Side-chain swaps in a minibinder against DinB

A lone tryptophan, in the company of several histidines and an arginine, marked the site studied on the damage-inducible protein DinB from Saprospirales. The binder was a 72-residue miniprotein.

Target sequence: MTLDSLLKDYVAYNYWANERIIHWLKTKPAEKITLYVASSFPSLRATLLHIWAAEDIWLHRLQQISPTEFLSNTFQGTDEELFERLLQNSESFKNFINRQSSDFFDLTIAYKHTTGKQYEQYSAEIIQHCMQHSTFHRGQIITIARNLEITDPPKTDYIEYVRLKHSNLL

Starting binder: NIKLSPAMEKFLAPFANMSLKEFKKYMKKNRNKYSPEQREALLAYMEAVAKGASDKELEKLVERLEDVFFPE

Predicted starting complex, target first:
């Protein structure tokens, strides 16, 4: 297994995990999506919005575009639009990474944080960060849901994804 | 007069014309739109502005606002 193939697999996993979380939350009472729970972000909605905002900005940066706005601070759409946009962006992220040649994974990406600070990071480090970041916040989604008496989350463990993939059950 | 990024300037614009009293009223009404850390950071910034805090103090508070509202 190469670095390229592992990172391409990570972005496919990330899309799969986001899809399972979103489909699960769509089965729940709509009013619970926006209810306050003390966490890094104040609700299921706010946490999903942050996942989307981060995946969006990092995908732009991997394409050499530095956005000047962070979606968590500007988006005012419906929960349904949020769900759709997150999944569309996560799928675009997967497709973008999967079509890259090996040279892409050795690049250094220069980008500007929305606050104006400049950074350079390896493309591979950016991908790793974004996948870990979304995994972290999906963990918060599960805990926030539990605080709202939603206790039936799907499995989103990476090893579950791998087992299903190896068994041709994706 | 501290230098704000365009993103931070846009974020703070709704609060720029509020007195501290108006901000506290706003926050009481809108408490659940923010995390505890976000509320604390905004309040600290608004209190410092109202007290005429130094540019150095305001810069540190703006860095805190960036951390809780623009965590990338």
């Amino acid at each position: 297994m190469t670095l390229d193939s592992l990172l391409k697999d990570y972005v496919a996993y990330n899309y799969w995990a986001n899809e399972r979380i979103i489909h699960w939350l769509k089965t729940k009472p709509a009013e619970k999506i926006t209810l306050y729970v003390a966490s890094s972000f104040p609700s299921l909605r706010a946490t999903l919005l942050h996942i989307w905002a981060a995946e969006d900005i990092w995908l732009h940066r991997l394409q050499q575009i530095s956005p000047t706005e962070f979606l968590s601070n500007t988006f005012q759409g419906t929960d349904e639009e949020l769900f759709e946009r997150l999944l569309q962006n996560s799928e675009s992220f997967k497709n973008f990474i999967n079509r890259q040649s090996s040279d892409f994974f050795d690049l250094t990406i220069a980008y500007k944080h929305t606050t104006g600070k400049q950074y350079e990071q390896y493309s591979a480090e950016i991908i790793q960060h974004c996948m870990q970041h979304s995994t972290f916040h999906r963990g918060q989604i599960i805990t926030i849901a539990r605080n709202l008496e939603i206790t039936d989350p799907p499995k989103t463990d990476y090893i579950e994804y791998v087992r299903l993939k190896h068994s041709n059950l994706l | 007069n501290i230098k704000l990024s365009p993103a931070m300037e846009k974020f703070l614009a709704p609060f720029a014309n509020m007195s501290l009293k108006e901000f506290k009223k706003y926050m009481k009404k809108n408490r659940n739109k923010y995390s505890p850390e976000q509320r604390e950071a905004l309040l600290a910034y608004m209190e410092a502005v109202a007290k005429g805090a130094s540019d150095k103090e305001l810069e540190k508070l703006v860095e805190r606002l960036e951390d809780v509202f623009f965590p990338e």

All structures and all shifts in binding came from computation, not experiment. Swaps were made in the binder, and each variant was compared with the template, the best design up to that point.

Ser5Glu+Glu72Asp weakened predicted binding. Binder residue 5 still lay against target Thr115. At the binder's C-terminus, Asp72 kept the salt bridge to target Arg61 but lost the backbone hydrogen bonds to target Trp58 and His129. The shorter acid may have been unable to reach the arginine while leaving its backbone in place.

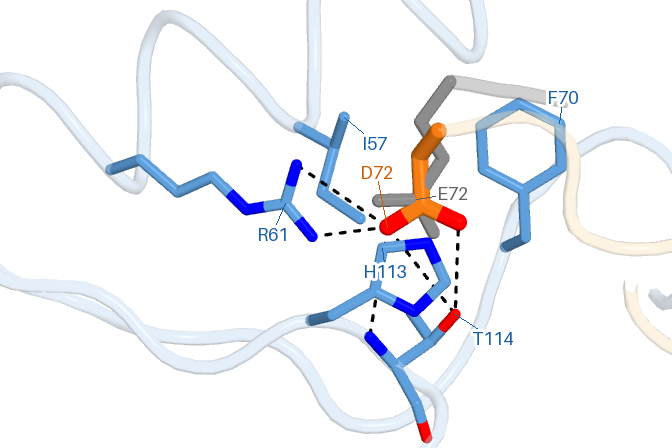
Glu72Asp, with the old side chain in gray, the new in orange, and target Ile57, Arg61, Phe70, His113 and Thr114 in blue. In every panel, a dashed line is a polar contact in that particular model; the text counts only contacts that most of the models share.

Ser5Asp+Phe69Leu gave a large predicted loss, and the binder could not be placed reliably. In the template, Ser5 touched target Thr115, and the backbone of Phe69, in helix 4, bonded to target Asn73. Leucine offers the same backbone groups, so that contact alone did not explain the result.

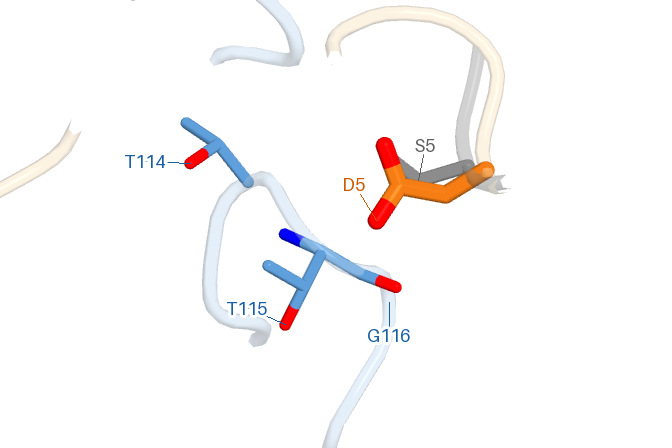
Ser5Asp beside target Thr114, Thr115 and Gly116.

Arg39Phe+Phe70Val came out far behind in the prediction, with no dependable binding mode. Binder Arg39, in helix 3, had only grazed target Tyr36, whereas binder Phe70, in helix 4, had rested on target Asn73. Valine is smaller and less suited to a helix, which may have mattered, although neither swap was tested alone.

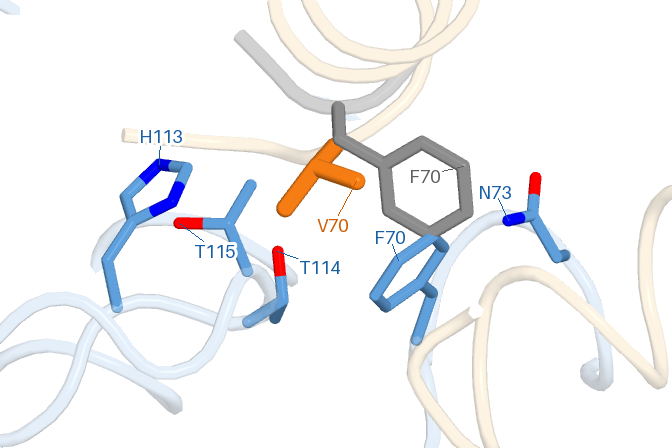
Binder Phe70Val among target Phe70, Asn73, His113, Thr114 and Thr115.

With Phe70Gln+Pro71Val, predicted binding was far weaker and the docking uncertain. The swaps removed the binder's ring from target Asn73 and its tail proline from target Phe41 and His50. Either lost packing or a reshaped tail could have been responsible.

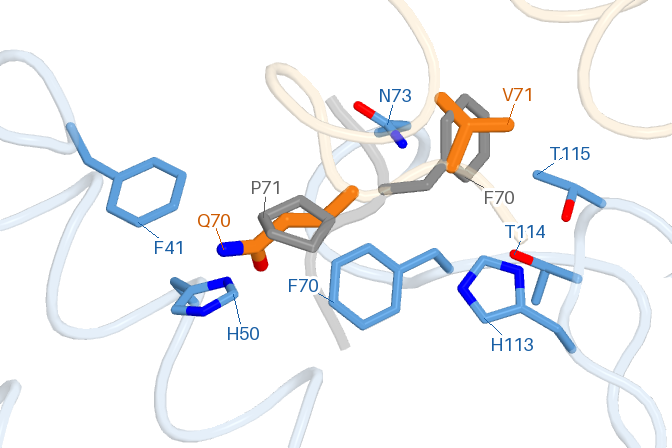
Phe70Gln+Pro71Val overlaid on the template's pose, near target Phe41, His50, Phe70 and Asn73.

Lys10Arg+Glu72Arg produced a large predicted loss and no well-defined complex. Arginine could in principle have preserved the salt bridge from binder Lys10, in helix 1, to target Glu69. The likelier cause was the charge reversal at binder position 72, which replaced the acidic partner of target Arg61 with another positive group.

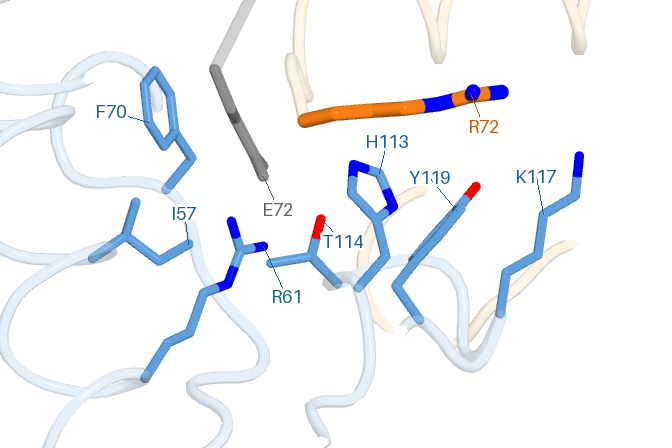
Glu72Arg with target Ile57, Arg61, Phe70, His113 and Thr114.

Asn32Met+Phe70Tyr fell far behind in the prediction. Met32, in binder helix 2, lay against target Tyr36 as the asparagine had. The binder's ring at position 70 exchanged target Asn73 for target Phe70, Thr114 and Thr115, while binder Glu72 lost its backbone bonds to target Trp58 and His129. The new packing may have come at the expense of the tail's anchoring.

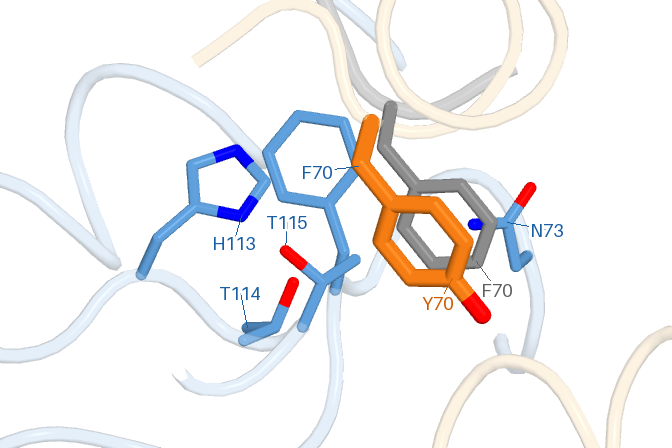
Binder Phe70Tyr beside target Phe70, Asn73, Thr114 and Thr115.

For Ala7Asp+Glu66Asn, predicted binding dropped sharply, and the binder's position was unresolved. Ala7, in binder helix 1, had lightly touched target Thr68 and Thr114, and Glu66, in binder helix 4, had leaned on target Thr115. An acid may have fitted poorly in the alanine's place, or the shorter asparagine may have unsettled helix 4.

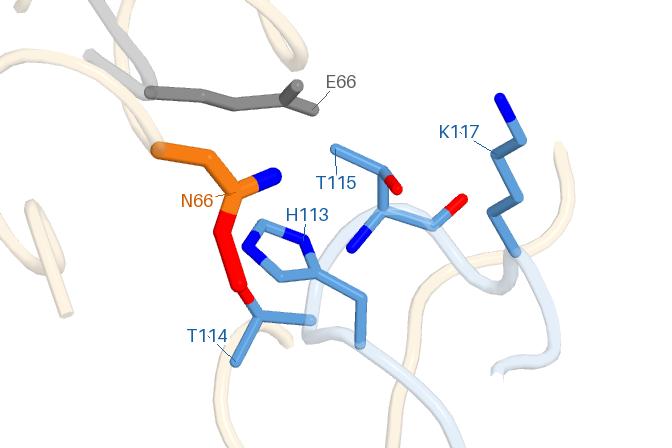
Glu66Asn near target His113, Thr114, Thr115 and Lys117.

Glu66Gln+Pro71Asp strengthened predicted binding and became the template. Binder Gln66 stayed against target Thr115 and added a hydrogen bond to target Thr114. Binder Asp71 gave up the proline's contact with target Phe41, but its backbone now bonded to target His50 and His133. Elsewhere, binder Ser5 and Ala7 gained hydrogen bonds to the backbones of target Thr114 and Thr68, respectively. The amide and a tail freed from proline's ring plausibly allowed a better polar fit, though their shares could not be separated.

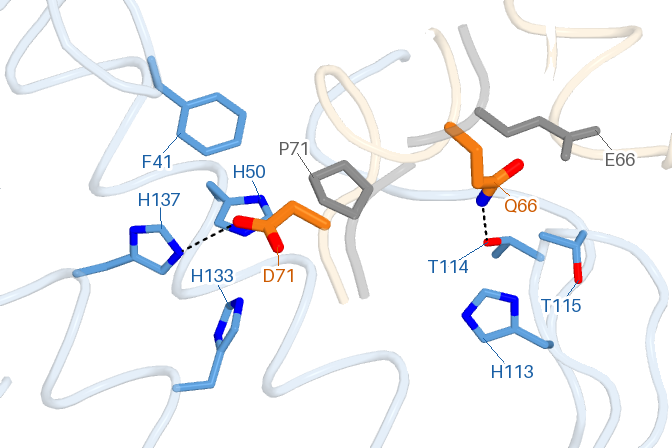
Glu66Gln+Pro71Asp with target Phe41, His50, Thr114, Thr115 and His133.

Phe11Ala+Gln38Glu brought a large predicted loss against this new template, leaving no trustworthy placement. Phe11, in binder helix 1, had contacted target Asn73, while Gln38, in binder helix 3, had only brushed the target loop from Ser40 to Pro42. Removing the ring may have cost packing at the interface or within the binder itself.

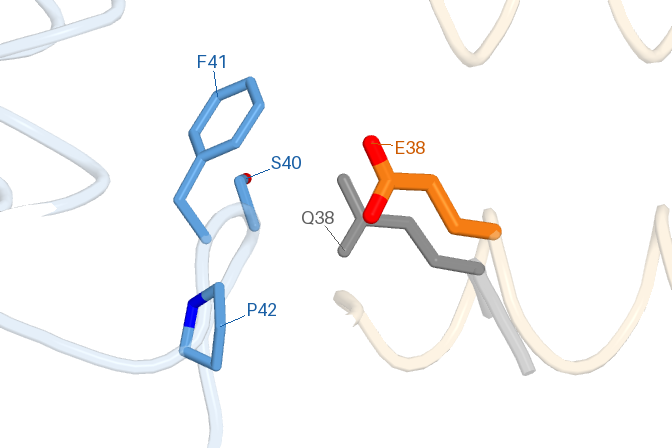
Gln38Glu beside target Ser40, Phe41 and Pro42.

Gln38Leu+Glu72Ala was predicted to bind far more weakly, in no clear orientation. Binder Gln38 had been peripheral, but binder Glu72 had paired with target Arg61 and hydrogen-bonded to target His113 and Thr114. A methyl side chain can do neither, making the alanine the more probable cause.

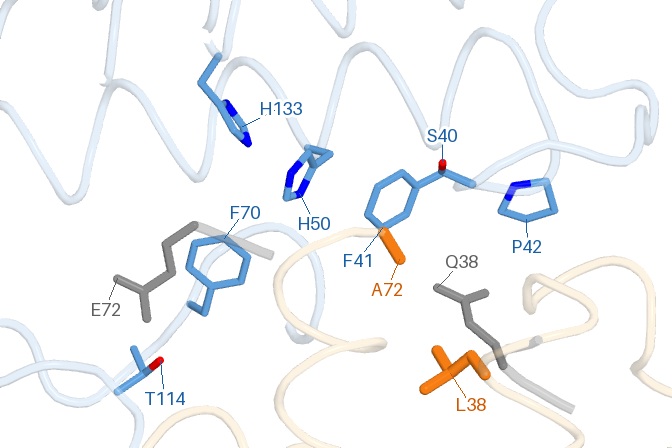
Gln38Leu+Glu72Ala overlaid on the template's pose, with target Ser40, Phe41, Pro42, His50, Phe70 and Thr114.

Tyr34Trp+Ser35Arg came out far behind in the prediction and did not dock convincingly. Both original residues, in the loop between binder helices 2 and 3, had made only glancing contact around target Pro42. Those contacts explained little, although larger side chains might have crowded this edge.

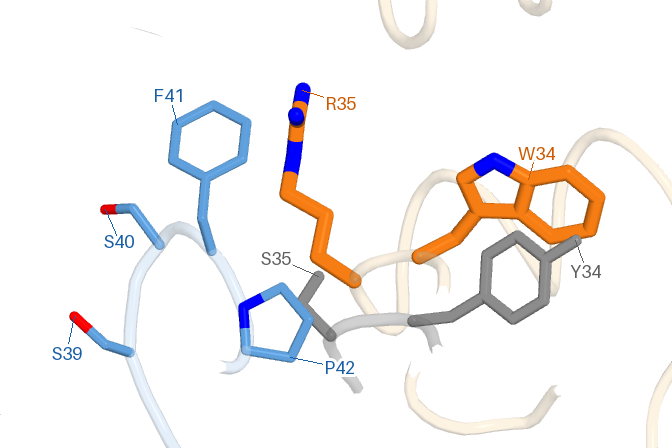
Tyr34Trp+Ser35Arg near target Ser39, Ser40, Phe41 and Pro42.

Pro6Tyr+Lys10Glu greatly weakened predicted binding and left the complex undefined. In binder helix 1, Pro6 had sat against target Thr68, and Lys10 had formed a salt bridge with target Glu69. Setting acid against acid was probably unfavorable, and the bulk of tyrosine may have contributed.

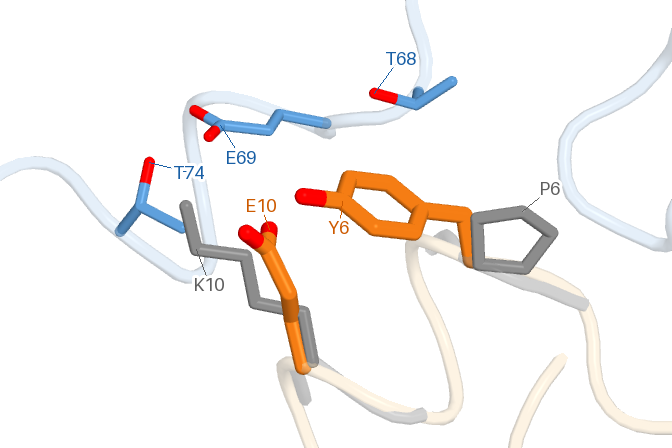
Pro6Tyr+Lys10Glu overlaid on the template's pose, with target Thr68, Glu69 and Thr74.

Ser35Met+Glu72Ile led to a large predicted loss, without a reliable arrangement of the chains. Binder Ser35 had scarcely met the target. Isoleucine at binder position 72 offered hydrophobic bulk but no charge for target Arg61, again suggesting that this pocket favored an acid.

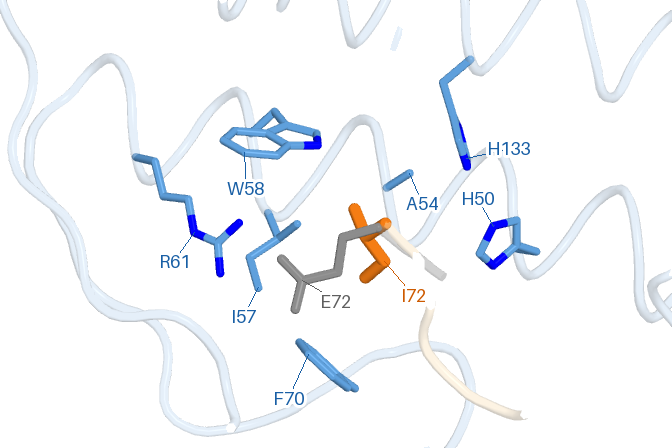
Glu72Ile among target His50, Ala54, Ile57, Trp58 and Arg61.

With Gln66Glu+Asp71Ile, predicted binding was much weaker. Binder residue 66 lost its hydrogen bond to target Thr114, and binder Ile71 lay against target Phe41 and His50 without the backbone bonds to the histidines. The bonds gained earlier by binder Ser5 and Ala7 also disappeared. The interface thus resembled the starting one, suggesting that nonpolar contact here was a poor substitute for hydrogen bonding.

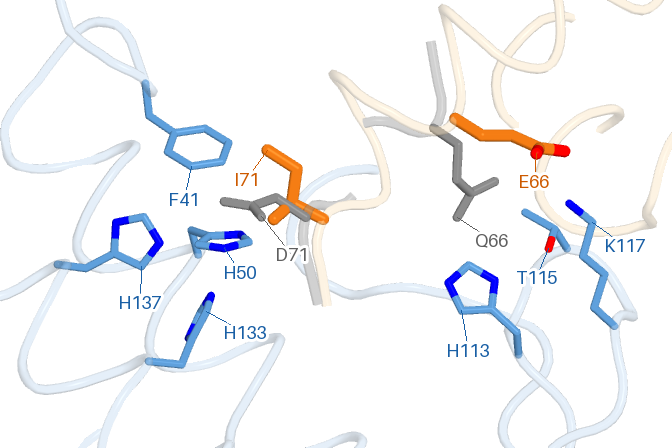
Gln66Glu+Asp71Ile with target Phe41, His50, Thr115 and His133.

Pro6Val+Asp71Asn gave a predicted gain and was carried forward as the template. Binder Val6 touched target Thr68 as proline had, and binder Asn71 kept the backbone bonds to target His50 and His133. Packing on His50 and the bond from binder Ala7 to target Thr68 were lost, so the contacts did not account for the gain. A neutral side chain may have been easier to accommodate beside the binder's acidic C-terminus, but the valine could equally have helped.

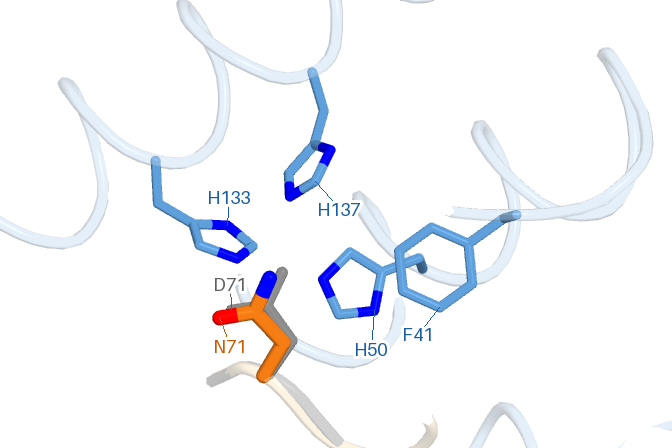
Asp71Asn beside target Phe41, His50, His133 and His137.

Pro36Gln+Gln66Glu came out behind this template in the prediction. Position 36, in binder helix 3, lost its contact with target Ala38, and binder Glu66 again failed to bond to target Thr114. Binder Ser5 also lost its bond to that threonine, and binder Val6 left target Thr68. New backbone bonds from binder residues 69 and 70 apparently did not compensate.

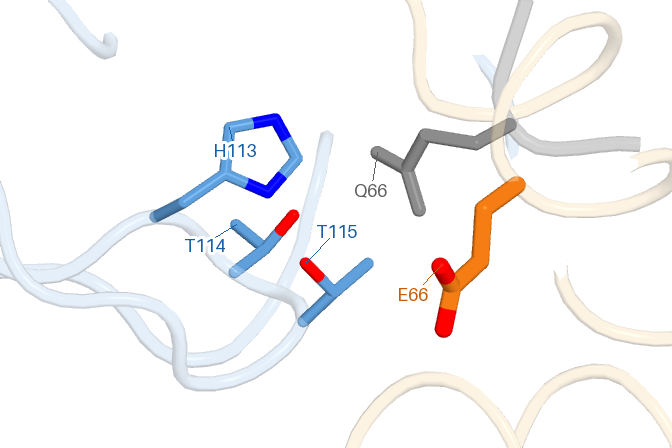
Gln66Glu near target His113, Thr114 and Thr115.

Asn32Leu+Gln66Asn made predicted binding weaker. Binder Leu32 still met target Tyr36, and binder Asn66 still bonded to target Thr114. Binder Glu72 traded packing on target His113 for target Ala54 and Ile57, hinting at a shifted tail, but the contacts gave no clear cause.

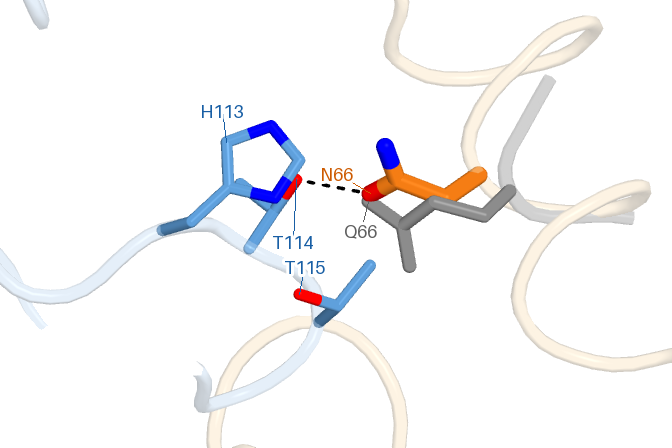
Gln66Asn near target His113, Thr114 and Thr115.

The best design overall carried Pro6Val+Glu66Gln+Pro71Asn relative to the start. Its predicted binding was far stronger than that of the starting binder, and its interface was modelled with confidence.

Final binder: NIKLSVAMEKFLAPFANMSLKEFKKYMKKNRNKYSPEQREALLAYMEAVAKGASDKELEKLVERLQDVFFNE

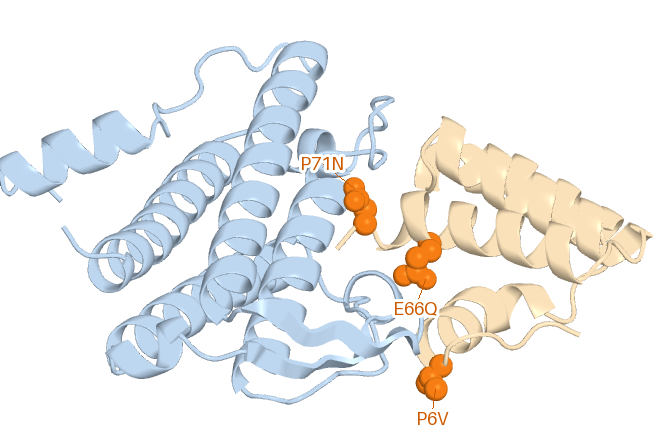
The final complex, with the target in pale blue, the binder in pale orange and the side chains that differ from the start as orange spheres.

Taken together, the predictions favored a binder anchored by its C-terminal tail, though every inference rested on paired swaps. At binder position 72 they favored glutamate, paired with target Arg61 and bonded through its backbone to target Trp58 and His129. Variants with a shorter acid, a base or a nonpolar residue there all fell behind. At binder position 71 they favored asparagine or aspartate, with the backbone bonded to target His50 and His133, over proline, valine or isoleucine. At binder position 66 they favored glutamine, which bonded to target Thr114, over glutamate or the shorter asparagine.

Around this core, the favored binder kept Ser5 beside target Thr114 and Thr115, a compact nonpolar residue at position 6 against target Thr68, Lys10 opposite target Glu69, and phenylalanines at its own positions 11 and 70. Its Asn32 and Pro36 met target Tyr36 and Ala38. The predictions argued against reversing the charge at binder position 10 or 72, replacing either phenylalanine, or adding bulk to the binder loop at positions 34 and 35.